A surface that mixes exposed hydrophobic side chains with acidic loops poses a chemical problem: a binder must cover the greasy parts without stripping water from polar groups it cannot pair with. This site on translation initiation factor IF-1 1 from Burkholderia mallei is such a surface.

Target sequence: MAKEELIELDGIVDEVLPDSRYRVTLDNGVVVGAYASGQMRRHRIRILAGDRVTLELSVYDLTKGRINFRHKDERRSDAAPRASARRR

Starting minibinder, 76 residues: SRREALKDIARMILDALGRDDEARVERILDRGRRRLKRVMSDREAEEIIRIFRRNAREFLVRNREYRGALAAKANQ

Modelled complex:
């Protein structure tokens, strides 16, 4: 019987992979594979390289994390070197 | 509690992995084993420590390769 002991960690997306998978470097320097939560996929939340995200990891399987949040305070398009979709 | 012990040990291991500090990982596992034995059977504690050690070893290898590639690219 599996009981989910989860920890939440923040990181930056290094690379977007097919099938809603991602490579993320956590704030502590560890690289993990990640996938978007069903809620995020259902709401079509777009995750790009450079985005700051929050992951849930099971203590029993630290090899992959579930992204449950994309931080809104990432680079602004008006000053960001990465994107310029919004005028502001 | 059992849940809090597991989370604390996992967080400490991840921090040590981020520092590429294998000796620290082993110390955390040693102390973690004793801590887990106070909240679960010896058999279960040993099984969990074996899982944590295996995951940590895999992470150390993969992260050293990944960091090497990133450092080389960043220096270009």
């Amino acid at each position: 019987m599996a009981k989910e002991e989860l920890i939440e960690l923040d990181g930056i997306v290094d690379e977007v992979l097919p099938d809603s998978r991602y490579r993320v470097t956590l704030d502590n320097g560890v690289v993990v594979g990640a996938y978007a939560s069903g809620q995020m996929r259902r709401h079509r939340i777009r995750i790009l390289a450079g985005d700051r995200v929050t992951l849930e990891l099971s203590v029993y399987d630290l090899t992959k994390g579930r992204i449950n949040f994309r931080h809104k305070d990432e680079r602004r398009s008006d000053a960001a070197p990465r994107a310029s979709a919004r005028r502001r | 509690s059992r849940r809090e012990a597991l989370k604390d040990i996992a967080r400490m291991i991840l921090d040590a992995l981020g520092r590429d500090d294998e000796a620290r990982v082993e110390r955390i596992l040693d102390r973690g084993r004793r801590r887990l034995k106070r909240v679960m059977s010896d058999r279960e504690a040993e099984e969990i420590i074996r899982i944590f050690r295996r995951n940590a070893r895999e992470f150390l290898v993969r992260n050293r390769e990944y960091r090497g590639a990133l450092a080389a690219k960043a220096n270009q």

The structures and binding effects described here may be plausible, but they are computed, not measured.

The binder meets the target with helices 1 and 3. Each design is made from, and compared with, the best so far, called the reference. The starting sequence holds that role until a design improves on it.

What do R2Y and R3K do at the start of helix 1?

Result: Predicted binding is about the same. Binder Lys3 keeps arginine's positive charge and its place against the target's acidic Glu5. Binder position 2 stays peripheral, grazing target Ala2 instead of Glu5 and Tyr60.

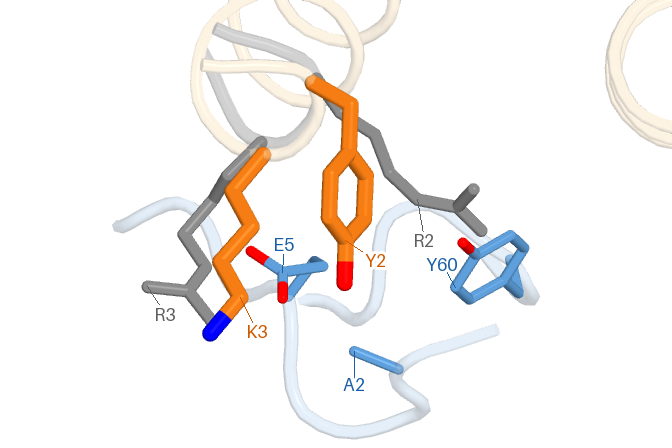
R3K and R2Y with target Ala2, Glu5 and Tyr60 (old side chains gray, new ones orange, target residues blue). In every panel, a dashed line is a polar contact in that particular model; the description keeps to bonds found in a majority of the models.

How do K7L and G18L in helix 1 fare with R62I in helix 3?

Result: The design is predicted to bind worse. Binder Leu7 still meets target Ile7, while Ile62 makes no lasting contact. Binder Leu18 presses on target Asn28, Gly29 and Val30, which glycine only brushed, and binder Leu14 loses its backbone hydrogen bond to Asn28. The added bulk may displace the helix.

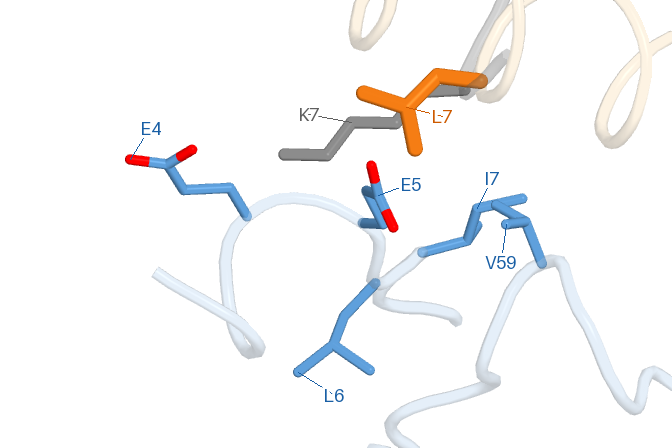
K7L with target Glu4, Glu5, Ile7 and Val59.

What if helix 3 takes N55M and N63V?

Result: Worse binding is predicted, and the complex cannot be modelled reliably. In the reference, binder Asn55 skirts the target's Tyr60 to Thr63 loop, and binder Asn63 hydrogen-bonds to the backbone of target Val31. Both mutations remove a polar amide, but the cause remains uncertain.

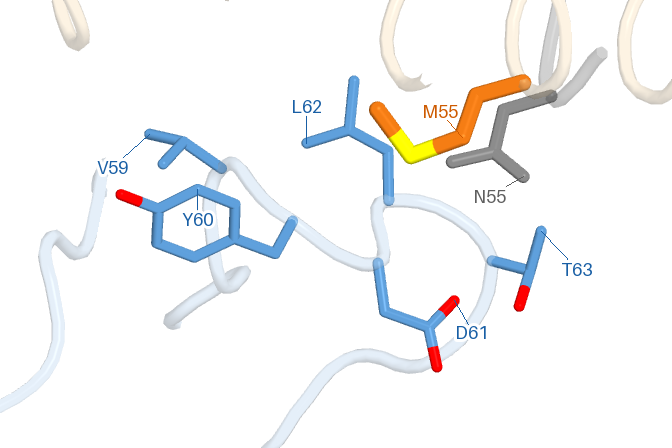
N55M with target Val59 through Thr63.

What comes of R11L in helix 1 and E58Q in helix 3?

Result: The prediction hardly moves. Binder Leu11 rests on target Leu9, whereas arginine lay on target Ile7, trading one hydrophobic neighbour for another. Binder Gln58 gives up only a faint contact with target Thr63.

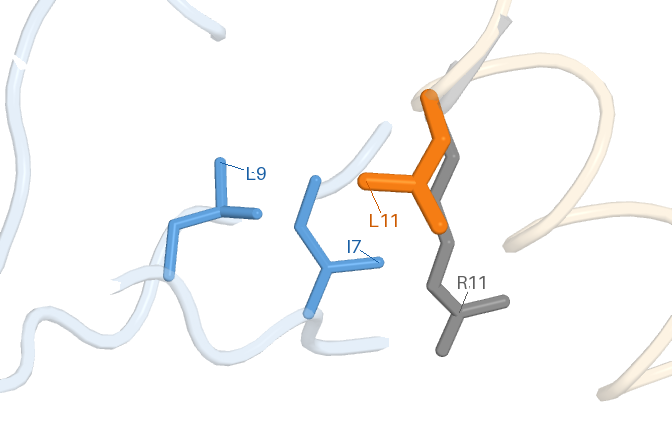
R11L with target Ile7 and Leu9.

How about R11M and L14V in helix 1, with Y66W in helix 3?

Result: This design is predicted to bind about as well as the reference. Binder Met11 spans target Ile7 and Leu9. The binder's shorter Val14 keeps the backbone bond to target Asn28 but no longer reaches Val30 or Leu62. Binder Trp66 still covers target Arg23 and Val31, without tyrosine's hydrogen bond to Asp14. Gains and losses may cancel.

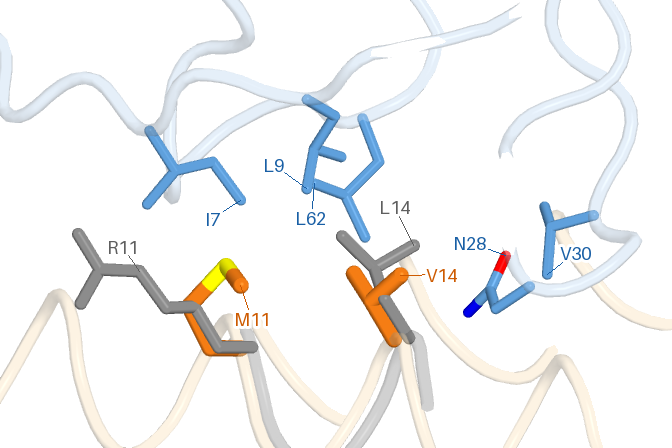
L14V and R11M with target Ile7, Leu9, Asn28, Val30 and Leu62.

What follows from R19N in helix 1 and F59W in helix 3?

Result: Predicted binding is essentially unchanged. Binder Phe59 lay against target Val30, Val32, Leu62 and Thr63. Tryptophan keeps only Val30, but its ring NH can donate a hydrogen bond, and a new bond to the backbone of target Val31 perhaps compensates. Binder Asn19 sheds a marginal contact with target Asn28.

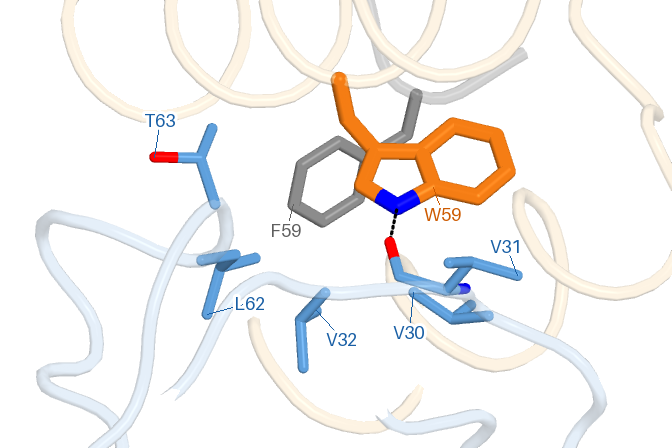
F59W with target Val30, Val31, Val32, Leu62 and Thr63.

What happens with K7D and L17V in helix 1, plus Y66V in helix 3?

Result: It is predicted to bind worse, with no trustworthy placement on the target. Binder Lys7 had rested on target Ile7, Leu17 had skimmed target Val30, and Tyr66 had engaged target Asp14, Arg23 and Val31. Aspartate may be repelled by the target's nearby glutamates, though the mutations cannot be separated.

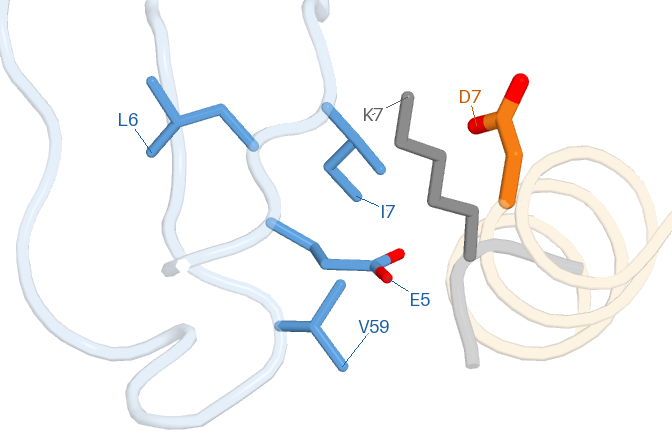
K7D with target Glu5, Leu6, Ile7 and Val59.

How does helix 3 respond to F52M and N55V?

Result: The pair is predicted to bind worse. Binder Met52 only skims target Val59, which the phenyl ring covered. Binder Val55 sets a nonpolar group against the target's charged Asp61, where asparagine made light contact, and binder Leu14 loses its bond to target Asn28. Poorer packing and valine's low helix propensity could both contribute.

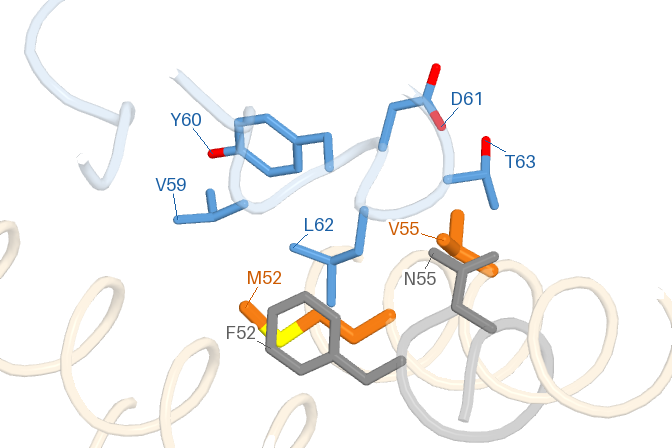
N55V and F52M with target Val59 through Thr63.

What do the adjacent helix 1 mutations L17V and G18T do?

Result: Binding is predicted to be worse. Binder position 17 remains at the fringe of target Val30. Binder Thr18 now hydrogen-bonds to the backbone of target Asn28, but binder Leu14 loses its own bond to that residue and its contact with target Leu62. As with leucine, a side chain at position 18 may obstruct the close approach glycine allows.

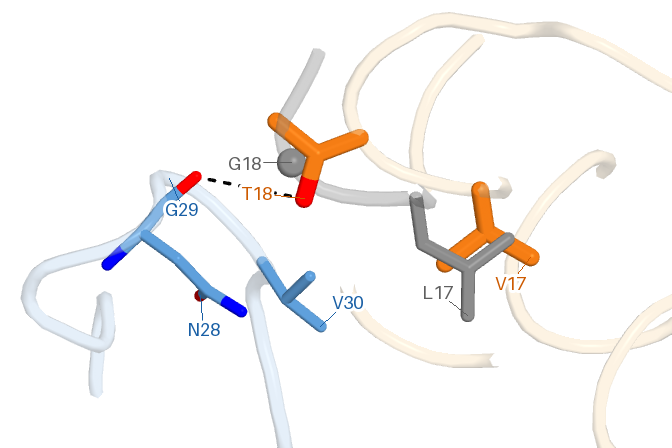
G18T and L17V with target Asn28, Gly29 and Val30.

What about L14F in helix 1 and R62F in helix 3?

Result: The design is predicted to bind slightly worse. Binder Phe14 keeps leucine's contacts and adds target Leu9, Leu26 and Leu57, while binder Phe62 settles on target Val31, which arginine hardly reached. Binder Phe59 loses target Leu62, so the larger rings may disturb neighbouring packing.

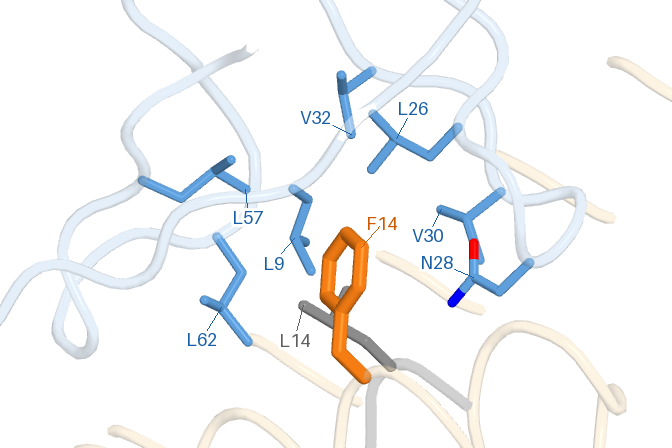
L14F with target Leu9, Leu26, Asn28, Val30, Leu57 and Leu62.

Where do N63T and Y66E, both in helix 3, lead?

Result: Little changes in predicted binding. Binder Thr63 loses asparagine's hold on target Val30 and Val31, and binder Glu66 loses tyrosine's on target Asp14, Arg23 and Val31. This end of the interface may be dispensable, or a new salt bridge from binder Arg3 to target Glu4 may offset the loss.

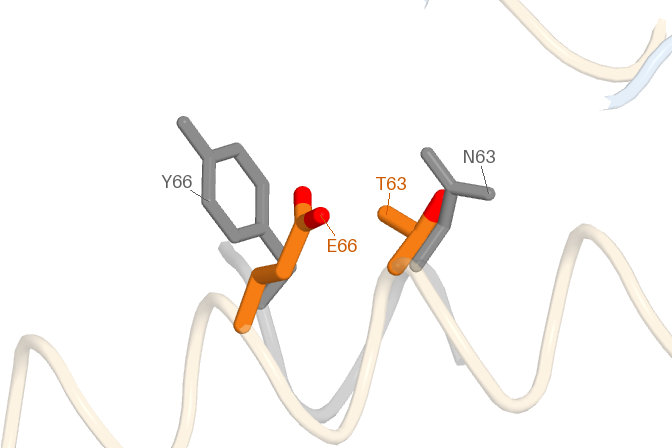
Y66E and N63T, with the old binder laid onto the new pose and no target residue near enough to draw.

How does R11D in helix 1 combine with F59L and N63W in helix 3?

Result: It is predicted to bind much like the reference. Binder Asp11 leaves target Ile7, and binder Leu59 keeps target Leu62 and Thr63 while releasing Val30 and Val32. Binder Trp63 preserves the bond to target Val31 and spreads over Arg23, Val32 and Gly33, possibly making up for the smaller leucine.

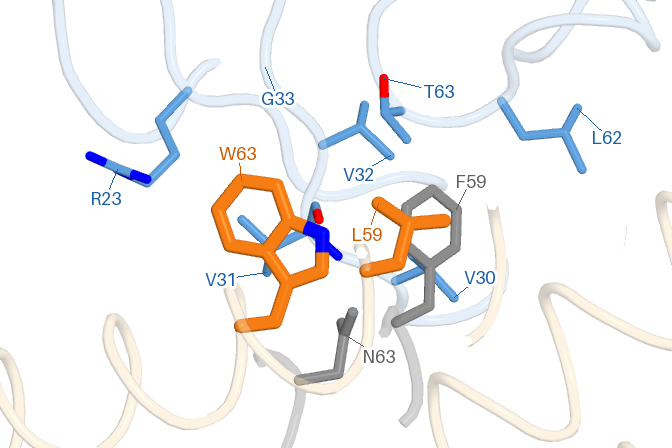
F59L and N63W with target Arg23, Val30 through Gly33, Leu62 and Thr63.

What is the effect of R3Y and L17V in helix 1, with N55Y in helix 3?

Result: Predicted binding stays level. Binder Tyr3 reaches target Glu4 as well as Glu5, and binder Val17 closes on target Val30. Binder Tyr55 lies along the target loop that asparagine skirted, hydrogen-bonding to the Tyr60 backbone. Perhaps offsetting this, binder Ala10 leaves target Val59 and binder Leu14 loses its bond to target Asn28.

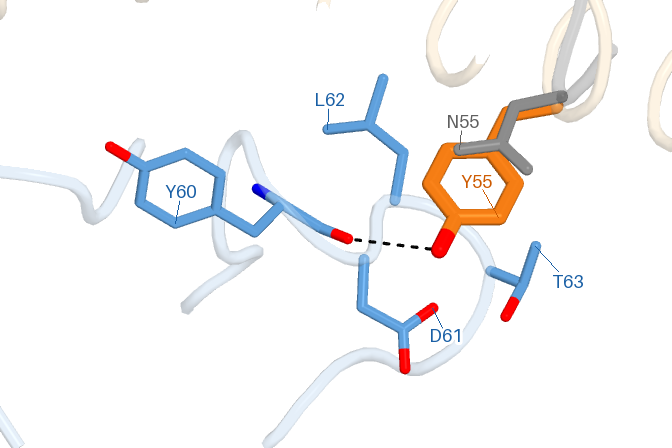
N55Y with target Tyr60 through Thr63.

What if helix 3 carries F52W and R67Y?

Result: The design is predicted to bind better and becomes the reference, carrying both mutations forward. Where phenylalanine simply rested on target Val59, binder Trp52 hydrogen-bonds to its backbone and leans on target Leu62. Binder Tyr67 replaces an unengaged arginine, bonding to the backbone of target Gly29 and covering Val31. Rings bearing a donor seem to suit hydrophobic patches with free backbone carbonyls, though neither mutation is tested alone.

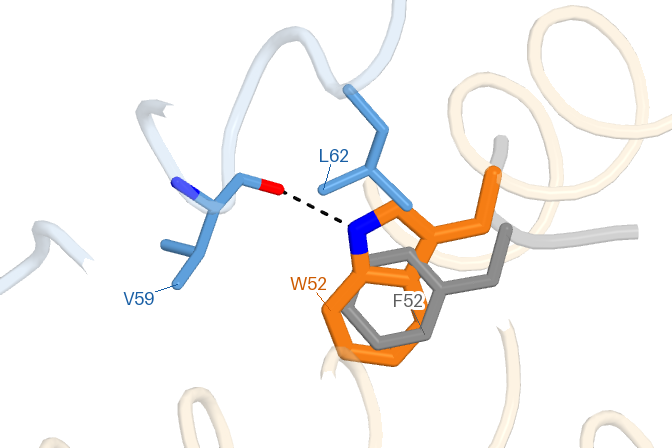
F52W with target Val59 and Leu62.

How do R11Y in helix 1 and K73A in helix 3 compare?

Result: Slightly worse binding is predicted, so neither is kept. Binder Tyr11 sits on target Leu9, whereas arginine grazed Ile7, and binder position 73 remains off the interface. The salt bridge to target Glu5 passes from binder Arg2 to Arg3. These contacts do not clearly explain the decline.

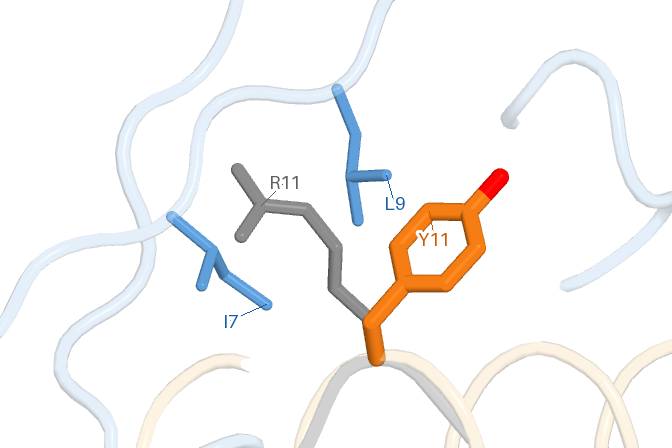
R11Y with target Ile7 and Leu9, the old binder laid onto the new pose.

What comes of R3Y in helix 1 with I51V in helix 3?

Result: This combination is predicted to bind better, and both mutations enter the reference. Binder Tyr3 lies across target Glu4 and Glu5, where arginine met only Glu4. Binder Val51, like isoleucine, scarcely reaches target Tyr60. The ring's broader coverage may help, but R3Y brought no net gain with its earlier partners.

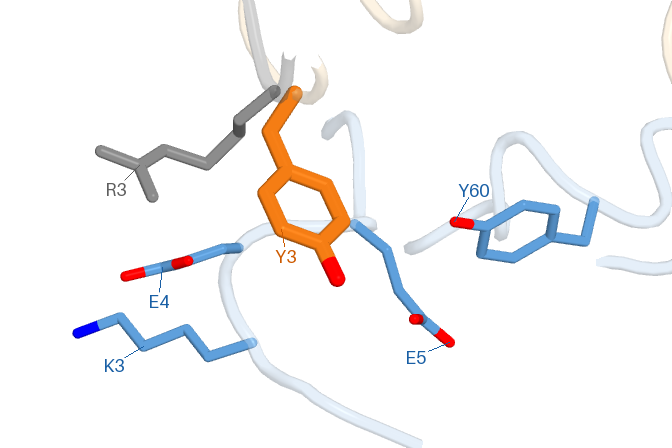
R3Y with target Lys3, Glu4, Glu5 and Tyr60.

What do K7D and A10V do in helix 1?

Result: The design is predicted to bind worse, and the reference stands. Binder Val10 meets target Ile7 and Leu62 more fully than alanine did. Binder Asp7 keeps target Ile7 but loses lysine's hydrogen bond to the Glu4 backbone, and binder Tyr3 shifts from target Glu4 and Glu5 to Leu6. Repulsion from this acidic stretch would fit both designs containing K7D.

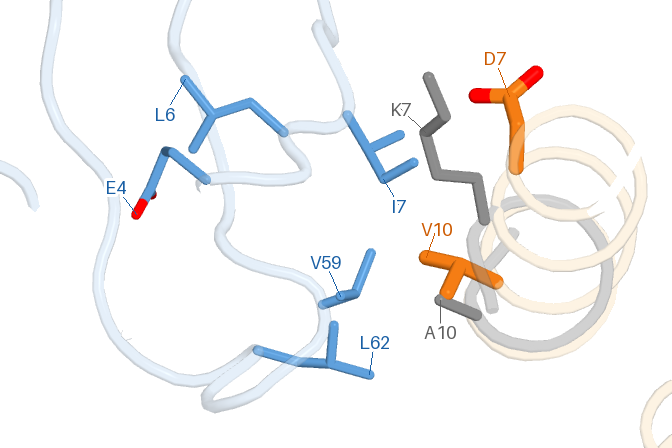
K7D and A10V with target Glu4, Leu6, Ile7, Val59 and Leu62.

How does Y3R in helix 1 fare with V51R and F59L in helix 3?

Result: It is predicted to bind far better, and all three mutations are kept. The binder's restored Arg3 gives up packing on target Glu5 but forms a salt bridge with Glu4, while binder Arg2 pairs with Glu5. Binder Arg51 is long enough to lie against target Tyr60. Binder Leu59 retains target Leu62 and Thr63 while releasing Val30 and Val32, and binder Ala10 and Ile13 settle onto target Val59 and Leu62, respectively. Added positive charge and closer seating may act together, since F59L appeared earlier in a design with no net gain.

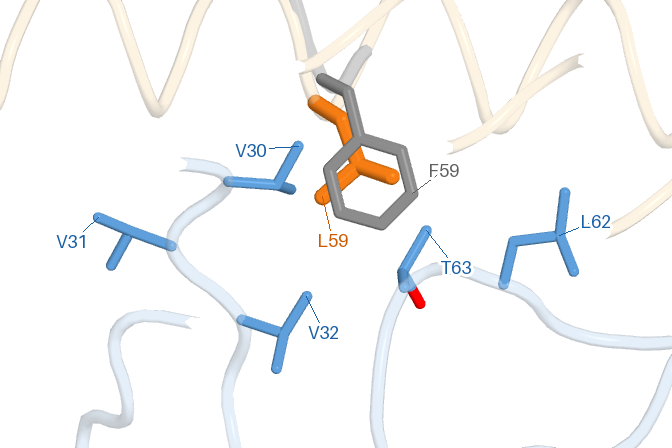
F59L with target Val30, Val31, Val32, Leu62 and Thr63.

This design is the best overall and is predicted to bind far better than the start, with a confidently modelled interface. Its net mutations are I51R, F52W, F59L and R67Y.

Its sequence: SRREALKDIARMILDALGRDDEARVERILDRGRRRLKRVMSDREAEEIIRRWRRNARELLVRNREYYGALAAKANQ

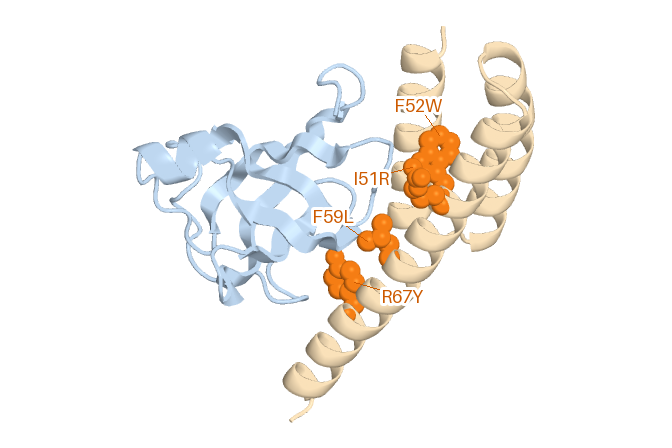
The whole final complex, with the target pale blue, the binder pale orange and side chains that differ from the start as orange spheres.

What does this target want from a binder?

On helix 1, the predictions favor positive charge facing target Glu4 and Glu5, supplied by binder Arg2 and Arg3, with Lys7 nearby. Binder Leu6, Ala10 and Ile13 provide aliphatic cover for target Val59 and Leu62, and the Leu14 backbone bonds to target Asn28.

On helix 3, they favor a long arginine at 51 against target Tyr60, leucine at 59 against target Leu62, and hydrogen-bonding aromatics at 52 and 67, although each arrived alongside other mutations. Binder Asn55 and Asn63 add bonds to the target backbone. Binder positions 11, 63 and 66 tolerate several replacements.

Judging from designs with multiple mutations, the predictions disfavor replacing binder Lys7, especially with an acid, adding a side chain at Gly18, or putting methionine or valine at 55. Extra hydrophobic contact alone does not reliably improve predicted binding, and the favored design combines it with matched charges and hydrogen bonds to the target's backbone.